Interviewer: The target is a bacterial Hpt domain-containing protein, with this sequence: MIPQNQPGPLRISIDPDLRDLIPGFLQNRRLDIQALQEAVVVGNFDTIRTVGHRMRGDGGGYGFHMISEIGHALETAALQKNSQEITVRVQELTTYLGRIEVVYE

The starting binder is this nanobody: QVQLQESGGGSVQAGGSLKLSCAASGRFVYIKAMGWFRQAPGQDREFVATIYSKTGSKYADSVKGRFTISRDNAKNTGYLQMNSLKPEDTAVYYCAALAHHDDDTPGRHIYWGQGTQVTVSS

Co-folded model of the target and the binder:
Amino acid sequence: MIPQNQPGPLRISIDPDLRDLIPGFLQNRRLDIQALQEAVVVGNFDTIRTVGHRMRGDGGGYGFHMISEIGHALETAALQKNSQEITVRVQELTTYLGRIEVVYE
Amino acid sequence: QVQLQESGGGSVQAGGSLKLSCAASGRFVYIKAMGWFRQAPGQDREFVATIYSKTGSKYADSVKGRFTISRDNAKNTGYLQMNSLKPEDTAVYYCAALAHHDDDTPGRHIYWGQGTQVTVSS
Repeated sequence: MIPQNQPGPLRISIDPDLRDLIPGFLQNRRLDIQALQEAVVVGNFDTIRTVGHRMRGDGGGYGFHMISEIGHALETAALQKNSQEITVRVQELTTYLGRIEVVYE
Repeated sequence: QVQLQESGGGSVQAGGSLKLSCAASGRFVYIKAMGWFRQAPGQDREFVATIYSKTGSKYADSVKGRFTISRDNAKNTGYLQMNSLKPEDTAVYYCAALAHHDDDTPGRHIYWGQGTQVTVSS
């Protein structure tokens, strides 16, 4: 038996009516990670706040509760100019996206 | 853009009923999904119910059997009938919608209303 270094997948149940939108939604979150990483390096907290705000709304509305929570935390951290917290939340998002498995039901 | 206008909130005694409305207006082809979320003070925003254009309705376990979501597509309006209300249903209720647009730009965003207060006294 080979040891695993990563947790097992997180099953996220999404309504089939959204099936054709989900790959694009998740790809946009991967682009958000890149934008957030660049923004934190240069101290562009307005971009981080804006991205976080959008993630909170879209994440919640599409049914990805954890993405919504991370978006809210990013928005809050950006208002506080807390680069350390932003970095932690970007890593949390990266890990989450690597763990999820979307099922349509 | 899409604008959502909520109405129907208010105060009610436990066991009572309220009906929330959410009217969508603006530029879109049709509303693909319409739903309700709620947030009580000091808590995260919580899913309540969503109605989809093709697959029907889904509900949070905490409201199944008490709440009914519906929509009138001709009016682009969604409704949430809330029966057998409990004090733990007290929250700001937000309408959310996913619209379909005929352009390819960021019409994949969720639009949100500003919220309507529901207060249930024991």

Designer: All structures and binding effects here are computed, not measured.

Interviewer: Numbering each chain sequentially, take I110H in CDR3. Ile110 lies against target Asp58, Gly61 and Tyr62, with backbone hydrogen bonds to Arg54 and Asp58. Summarise the consequence for binding.

Designer: Greatly reduced predicted binding, with no reliable docking arrangement. A polar ring probably suits this glycine and tyrosine surface poorly. The starting design remains the parent sequence.

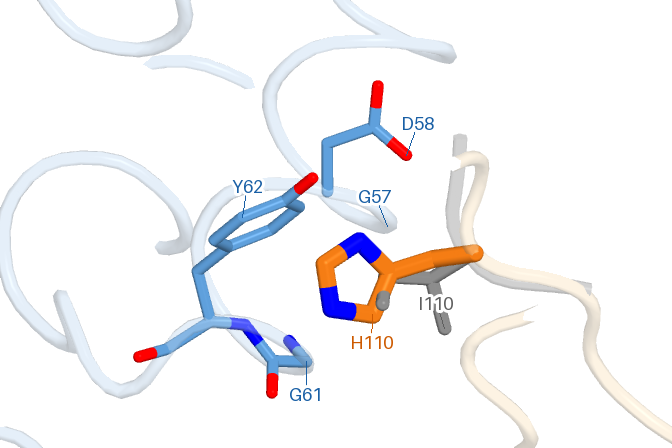
I110H is overlaid on the parent's pose, with the old side chain gray, the new one orange, and target Gly57, Asp58, Gly61 and Tyr62 blue. Dashes in these pictures mark polar contacts in a single prediction; the text goes by what most predictions agree on, which may be fewer bonds.

Interviewer: In CDR2, Tyr52 rests against target Asp15, Asp17 and Leu18. Is binding worse or better with Y52H?

Designer: Far worse in the prediction, and the binder's placement becomes uncertain. Histidine's smaller ring may not cover this junction of loop and helix as tyrosine does.

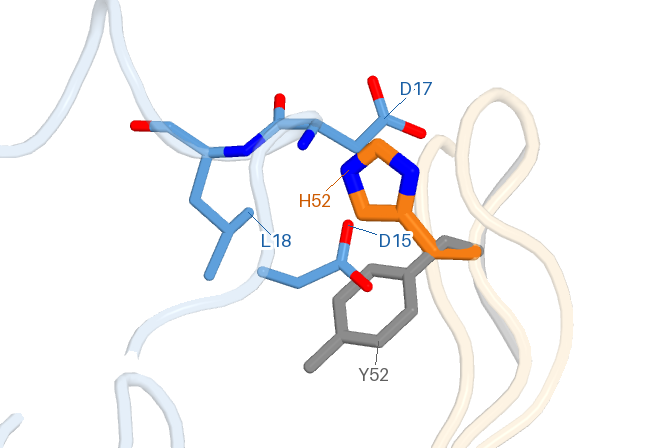
Y52H is overlaid on the parent's pose beside target Asp15, Asp17 and Leu18.

Interviewer: Leu98 in CDR3 only grazes target Leu18, Leu21 and Tyr62. Does L98F make this a weaker binder?

Designer: Not weaker; predicted stronger, in fact. Phe98 packs against all three, suggesting that its larger ring fills a hydrophobic space leucine scarcely reaches. Elsewhere, binder Lys32 switches its salt bridge from target Asp17 to Asp20, framework Phe37 shifts from target Gly60 to Gly61, and framework Asp44 gains a salt bridge to target Arg56. L98F joins the parent sequence.

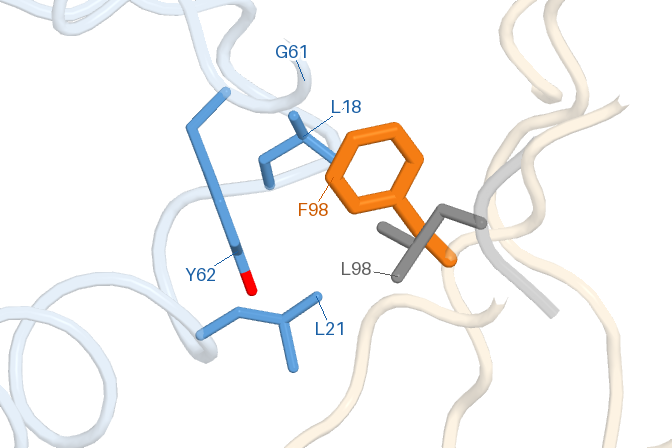
L98F is shown with target Leu18, Leu21, Gly61 and Tyr62.

Interviewer: Thr55 in CDR2 hydrogen-bonds to target Asp15 and Asp17, while binder Ile110 still covers target Asp58, Gly61 and Tyr62. Does T55H with I110W weaken or strengthen the grip?

Designer: It weakens the predicted grip sharply, leaving no trustworthy pose. Histidine may disrupt threonine's hydrogen bonds, and tryptophan may crowd the target helix, but this mutant cannot separate the two effects.

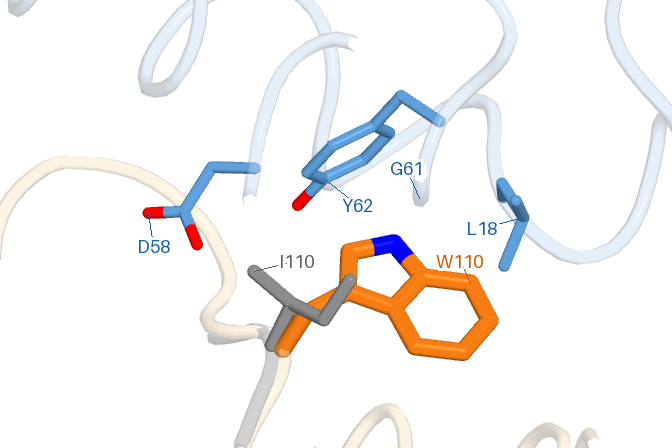
I110W is overlaid on the parent's pose beside target Leu18, Asp58, Gly61 and Tyr62.

Interviewer: Beside Thr55 and its bonds to the two target aspartates, binder Lys54 touches target Asp17 and makes a backbone hydrogen bond to it. Summarise the effect of K54Y with T55R.

Designer: Much reduced binding is predicted, without a dependable pose. Arginine might seem suited to aspartates, but two bulky replacements could distort a closely fitted loop. Neither can be blamed alone.

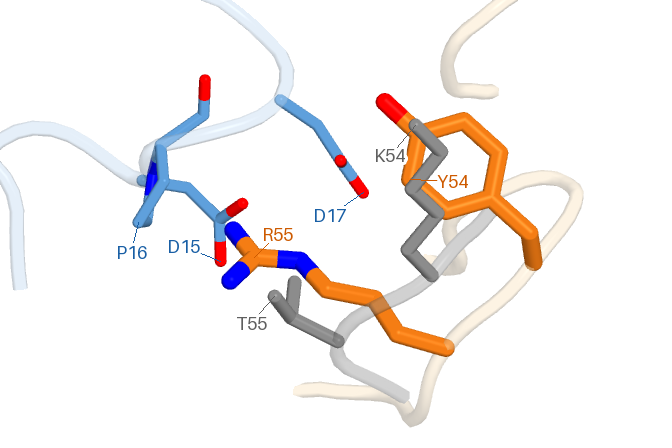
K54Y and T55R are overlaid on the parent's pose beside target Asp15, Pro16 and Asp17.

Interviewer: Lys32 in CDR1 forms a salt bridge with target Asp20, hydrogen-bonds to the backbone of Asp17 and leans on Leu21. Is binding worse or better with K32L?

Designer: Far worse, as modelled, and no convincing complex emerges. Leucine can offer hydrophobic contact but neither polar interaction, which probably explains the loss.

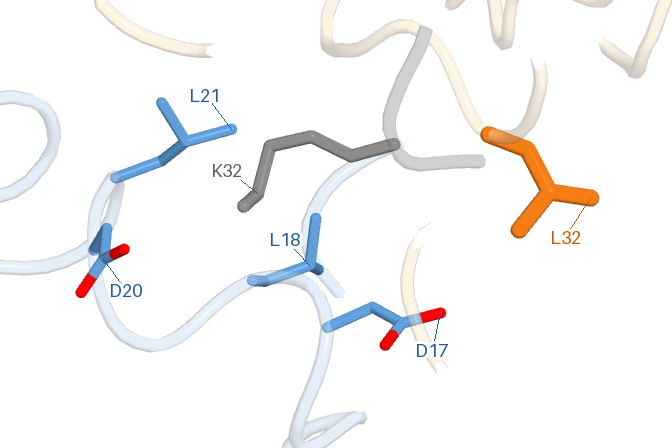
K32L is shown with target Asp17, Leu18, Asp20 and Leu21.

Interviewer: In CDR3, Phe98 contacts target Leu18, Leu21 and Tyr62, while binder Arg108 lies against target Arg54 and forms a salt bridge with Asp58. Might F98L with R108N make a weaker binder?

Designer: Yes, a much weaker one by prediction, with no clear placement. The mutant gives up both a packing ring and a positive charge, and either loss could matter.

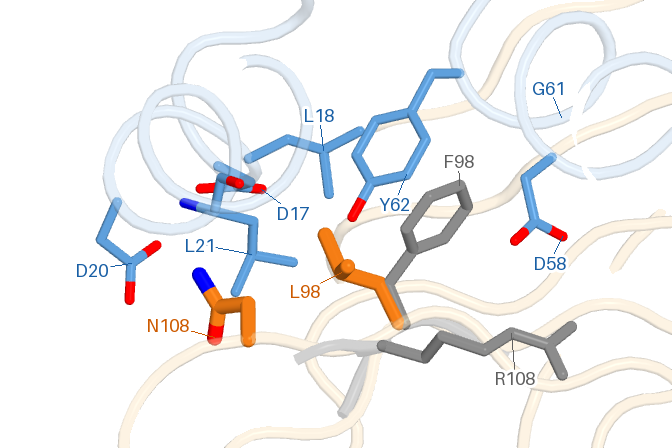
F98L and R108N are overlaid on the parent's pose, with target residues including Leu18, Leu21, Asp58 and Tyr62.

Interviewer: Ser53 in CDR2 makes a backbone hydrogen bond to target Asp17, and Ala99 in CDR3 just brushes target Leu21. Does S53K with A99M weaken or strengthen the grip?

Designer: It strengthens the predicted grip, and both mutations enter the parent sequence. The contacts don't explain why: Lys53 keeps the backbone bond, and Met99 still only brushes Leu21. Extra positive charge near the target's aspartates may help, but neither mutation is tested alone.

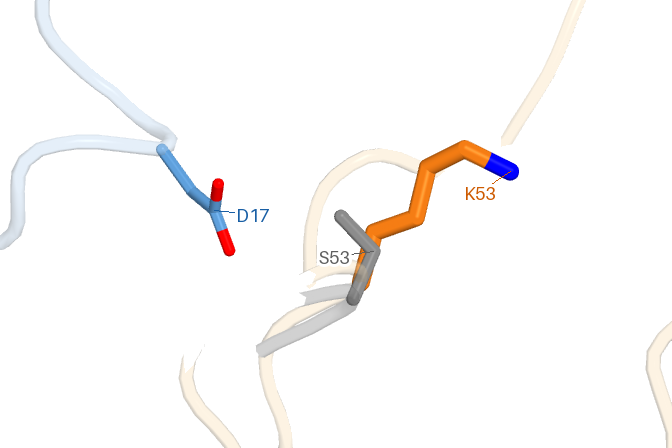
S53K is shown with target Asp17.

Interviewer: Return to binder Phe98, seated against target Leu18, Leu21 and Tyr62. Summarise the binding consequence of F98M.

Designer: Reduced binding, by computation. Met98 keeps target Leu18 and Tyr62 and adds Gly61, but loses Leu21. A flexible hydrophobic chain seems only a partial substitute for the broad ring.

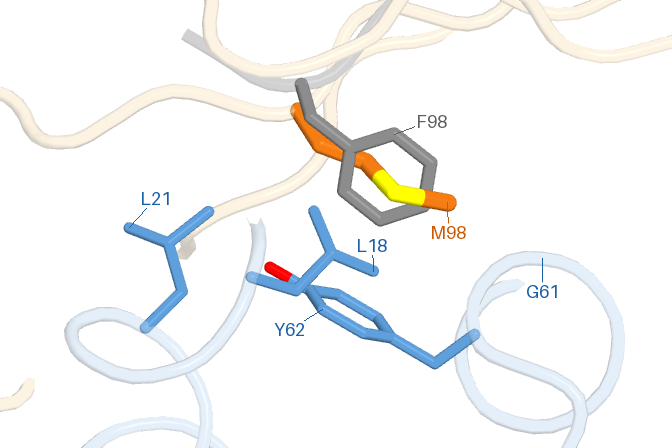
F98M is shown with target Leu18, Leu21, Gly61 and Tyr62.

Interviewer: Starting from those same phenylalanine contacts, is binding worse or better with F98L alone?

Designer: Predicted binding is far worse, with no reliable pose. That is striking, since the starting design docks with leucine here. Lys53 and Met99 apparently cannot make up for the missing ring, and leucine may simply reach too little of the patch.

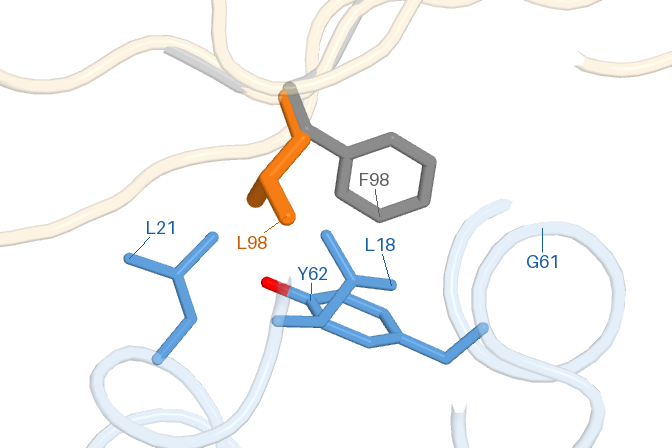
F98L is overlaid on the parent's pose beside target Leu18, Leu21, Gly61 and Tyr62.

Interviewer: Binder Thr55 touches target Asp15, hydrogen-bonds to Asp15 and Asp17, and adds a backbone bond to Asp17. Can you tell me if T55K makes a weaker binder?

Designer: Yes, it is predicted to be weaker. Lys55 lies against target Asp15 and Pro16 and retains the backbone bond, but both side-chain hydrogen bonds disappear. A well-placed hydroxyl seems worth more here than a positive charge on a long chain.

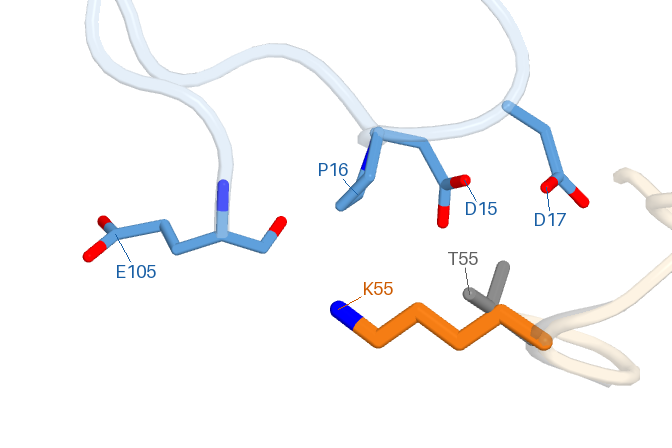
T55K is shown with target Asp15, Pro16, Asp17 and Glu105.

Interviewer: T55G removes that same hydrogen-bonding side chain, and H100P replaces a CDR3 histidine that skims target Asp20. Together, do they weaken or strengthen the grip?

Designer: They greatly weaken the modelled grip. Gly55 has no consistent contact, and Pro100 only grazes target Leu21. Binder Lys53 and Lys54 both lose their backbone bonds to target Asp17, and gains such as a hydrogen bond from binder Tyr52 to target Asp15 don't compensate. Glycine may loosen CDR2, though proline could also disturb CDR3.

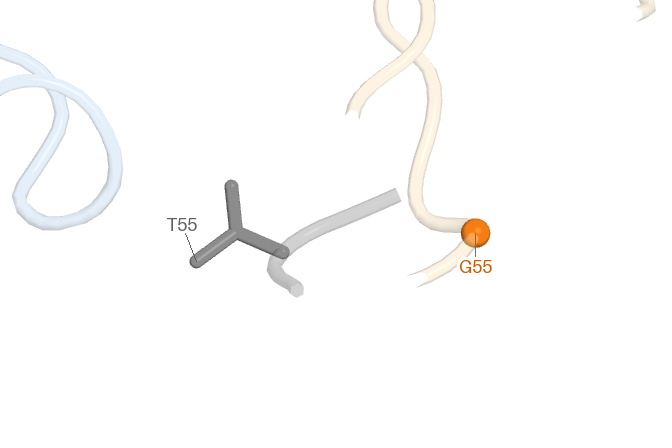
T55G is shown with the parent overlaid on the mutant's pose and no target residue close enough to draw.

Interviewer: Binder Tyr52 still covers target Asp15, Asp17 and Leu18. Summarise what Y52I does to binding.

Designer: Strongly reduced binding is expected, and the docking is unresolved. Isoleucine is hydrophobic, but its short, branched shape probably cannot replace tyrosine's long, flat surface.

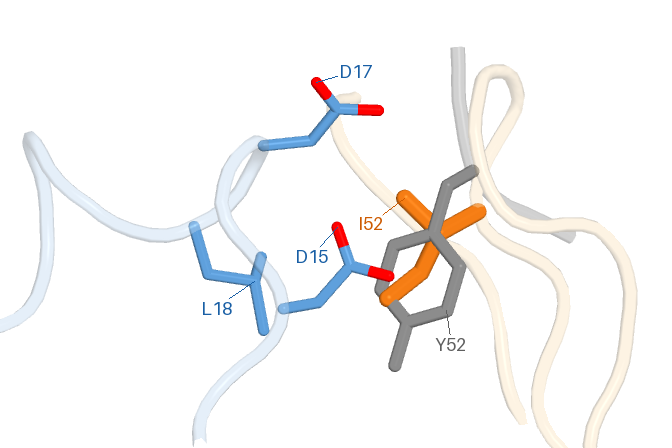
Y52I is shown with target Asp15, Asp17 and Leu18.

Interviewer: Met99 in CDR3 has only a glancing contact with target Leu21. Is binding worse or better with M99Y?

Designer: Worse, in the prediction. Tyr99 makes no more of that contact. Meanwhile, binder Phe98 trades target Leu21 for Gly61, and binder Lys32 loses its bond to the backbone of target Asp17. The bulky ring may act indirectly, displacing more important residues.

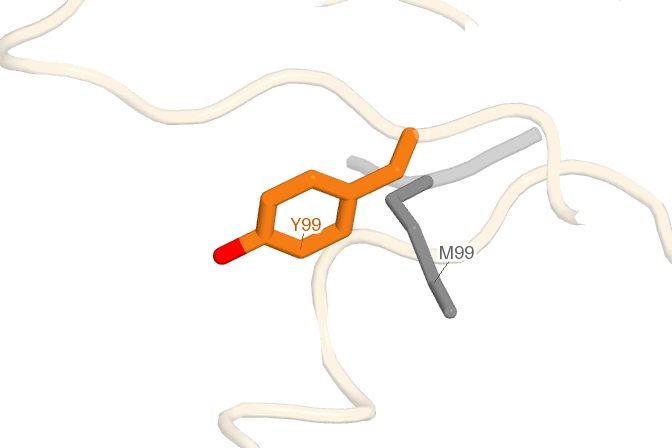
M99Y is shown with no target residue close enough to draw.

Interviewer: Y52L puts leucine where the binder's tyrosine meets target Asp15, Asp17 and Leu18. I wonder whether that makes a weaker binder.

Designer: Yes, far weaker as computed, with no credible placement. Together with histidine and isoleucine, this suggests that neither a small ring nor hydrophobicity alone is enough for this contact.

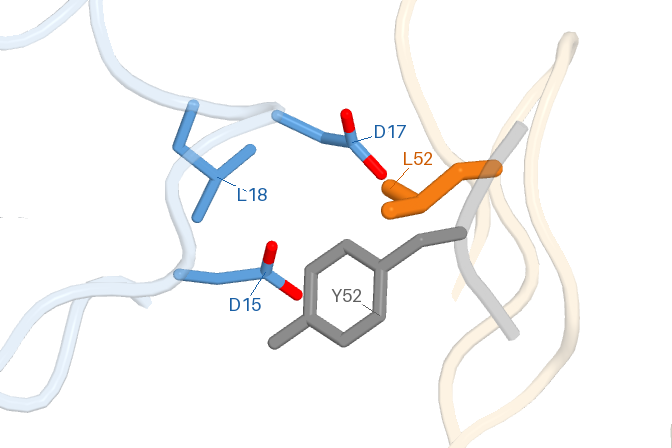
Y52L is shown with target Asp15, Asp17 and Leu18.

Interviewer: F98D replaces the binder's ring against target Leu18, Leu21 and Tyr62 with aspartate. Does that weaken or strengthen the grip?

Designer: It severely weakens the predicted grip, and no definite pose remains. Aspartate probably sacrifices the packing while placing a charge against hydrophobic residues, where shedding its surrounding water is costly.

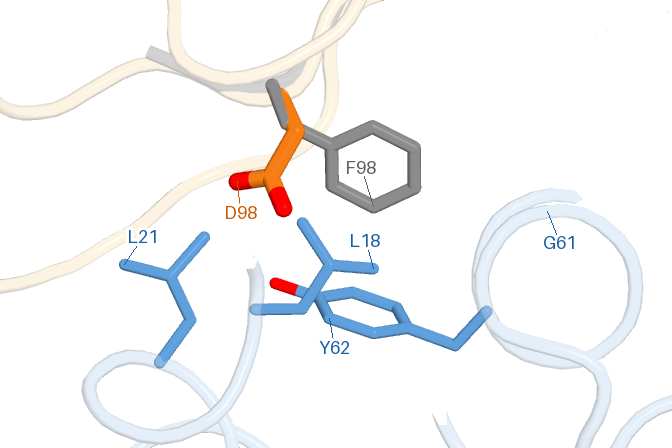
F98D is overlaid on the parent's pose beside target Leu18, Leu21, Gly61 and Tyr62.

Interviewer: Binder Tyr52 meets target Asp15, Asp17 and Leu18, and binder Ile110 meets target Asp58, Gly61 and Tyr62. Summarise the consequence of Y52V with I110L.

Designer: Predicted binding is roughly unaltered, but the nanobody docks differently. Val52 brushes target Val42, while Leu110 sits against target Gln37, Val40 and Thr87. Because these contacts lie elsewhere, the result doesn't show that the original site tolerates either mutation. The parent sequence stays as it is.

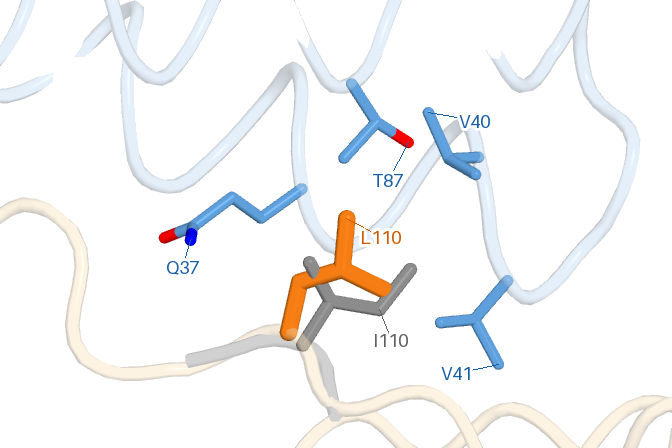
I110L is shown with the parent overlaid on the mutant's pose, beside target Gln37, Val40, Val41 and Thr87.

Interviewer: Binder Thr55 hydrogen-bonds to target Asp15 and Asp17, and binder Arg108 pairs with target Asp58 while touching Arg54. Is binding worse or better with T55I and R108I?

Designer: Far worse by prediction, with the binder's position in doubt. Isoleucine branches like threonine but lacks its hydroxyl, and it cannot replace arginine's salt bridge. Both mutations plausibly deprive target aspartates of partners, though their shares are unknown.

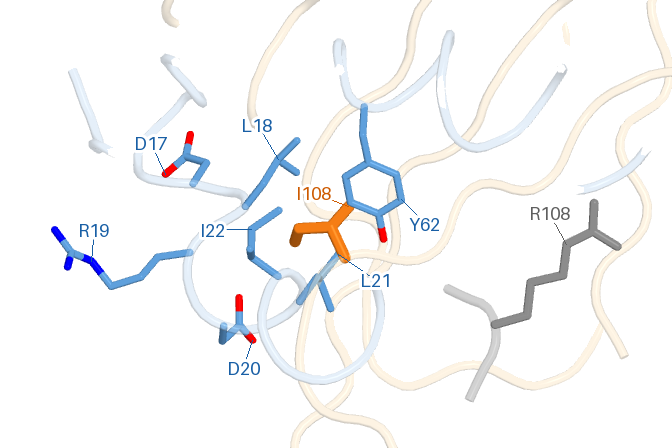
R108I is overlaid on the parent's pose, with target residues including Asp17, Leu18, Asp20, Leu21 and Tyr62.

Interviewer: Ala33 in CDR1 lightly touches target Leu18. Could you tell me if A33E makes a weaker binder?

Designer: Yes, a much weaker one is predicted, and it has no dependable pose. Glutamate probably brings too much bulk and negative charge beside a leucine flanked by acidic residues. A light contact need not mean spare room.

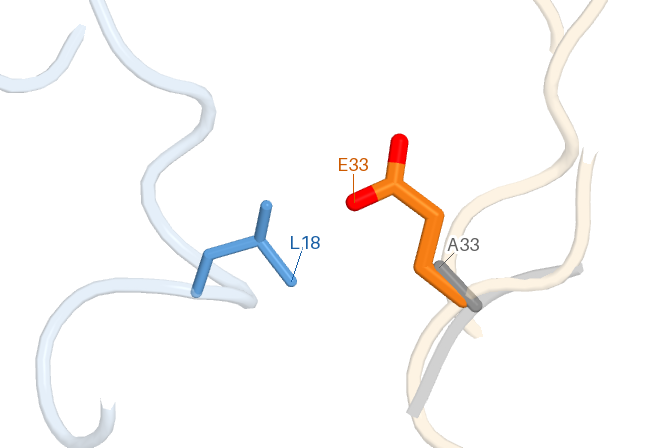
A33E is overlaid on the parent's pose beside target Leu18.

Interviewer: Which design comes out best overall?

Designer: The one carrying L98F, S53K and A99M. It has better predicted binding than the starting design and a confidently modelled interface. Its sequence is: QVQLQESGGGSVQAGGSLKLSCAASGRFVYIKAMGWFRQAPGQDREFVATIYKKTGSKYADSVKGRFTISRDNAKNTGYLQMNSLKPEDTAVYYCAAFMHHDDDTPGRHIYWGQGTQVTVSS

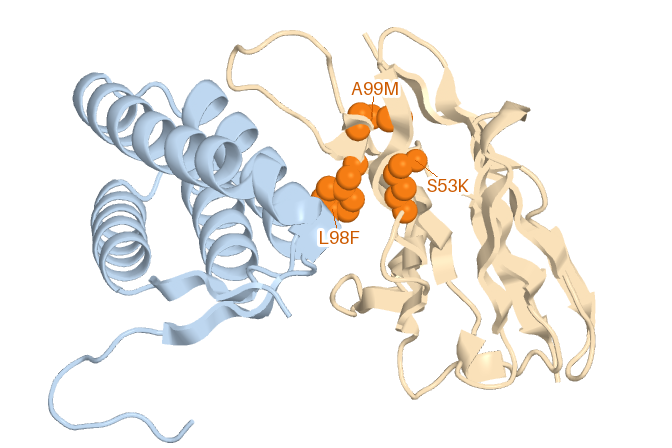
The whole final complex is shown with the target pale blue, the binder pale orange and the side chains changed by L98F, S53K and A99M as orange spheres.

Interviewer: What does this target want from a binder?

Designer: The predictions favor filling the hydrophobic patch of target Leu18, Leu21 and Tyr62 while giving the nearby aspartates polar partners. At binder position 98, phenylalanine does best among the residues tried. Binder Tyr52 supplies a broad ring over target Asp15, Asp17 and Leu18, and binder Ile110 supplies a compact hydrophobic side chain against target Gly61 and Tyr62.

Around that core, they favor the small hydroxyl of binder Thr55 for target Asp15 and Asp17, with the backbone of binder positions 53 to 55 also holding Asp17. Binder Lys32 provides a positive partner for target Asp20. Binder Lys58 and Arg108 do likewise for target Asp15 and Asp58, although no single mutation tests their importance. Lys53 and Met99 in the binder are favored as a pair.

At this site, the predictions argue against smaller side chains at binder positions 52 and 98, acids at 33 and 98, leucine at 32, histidine at 110 and tyrosine at 99. They also caution against adding positive charge just because the surface is acidic: at position 55, keeping the hydrogen bonds appears to matter more.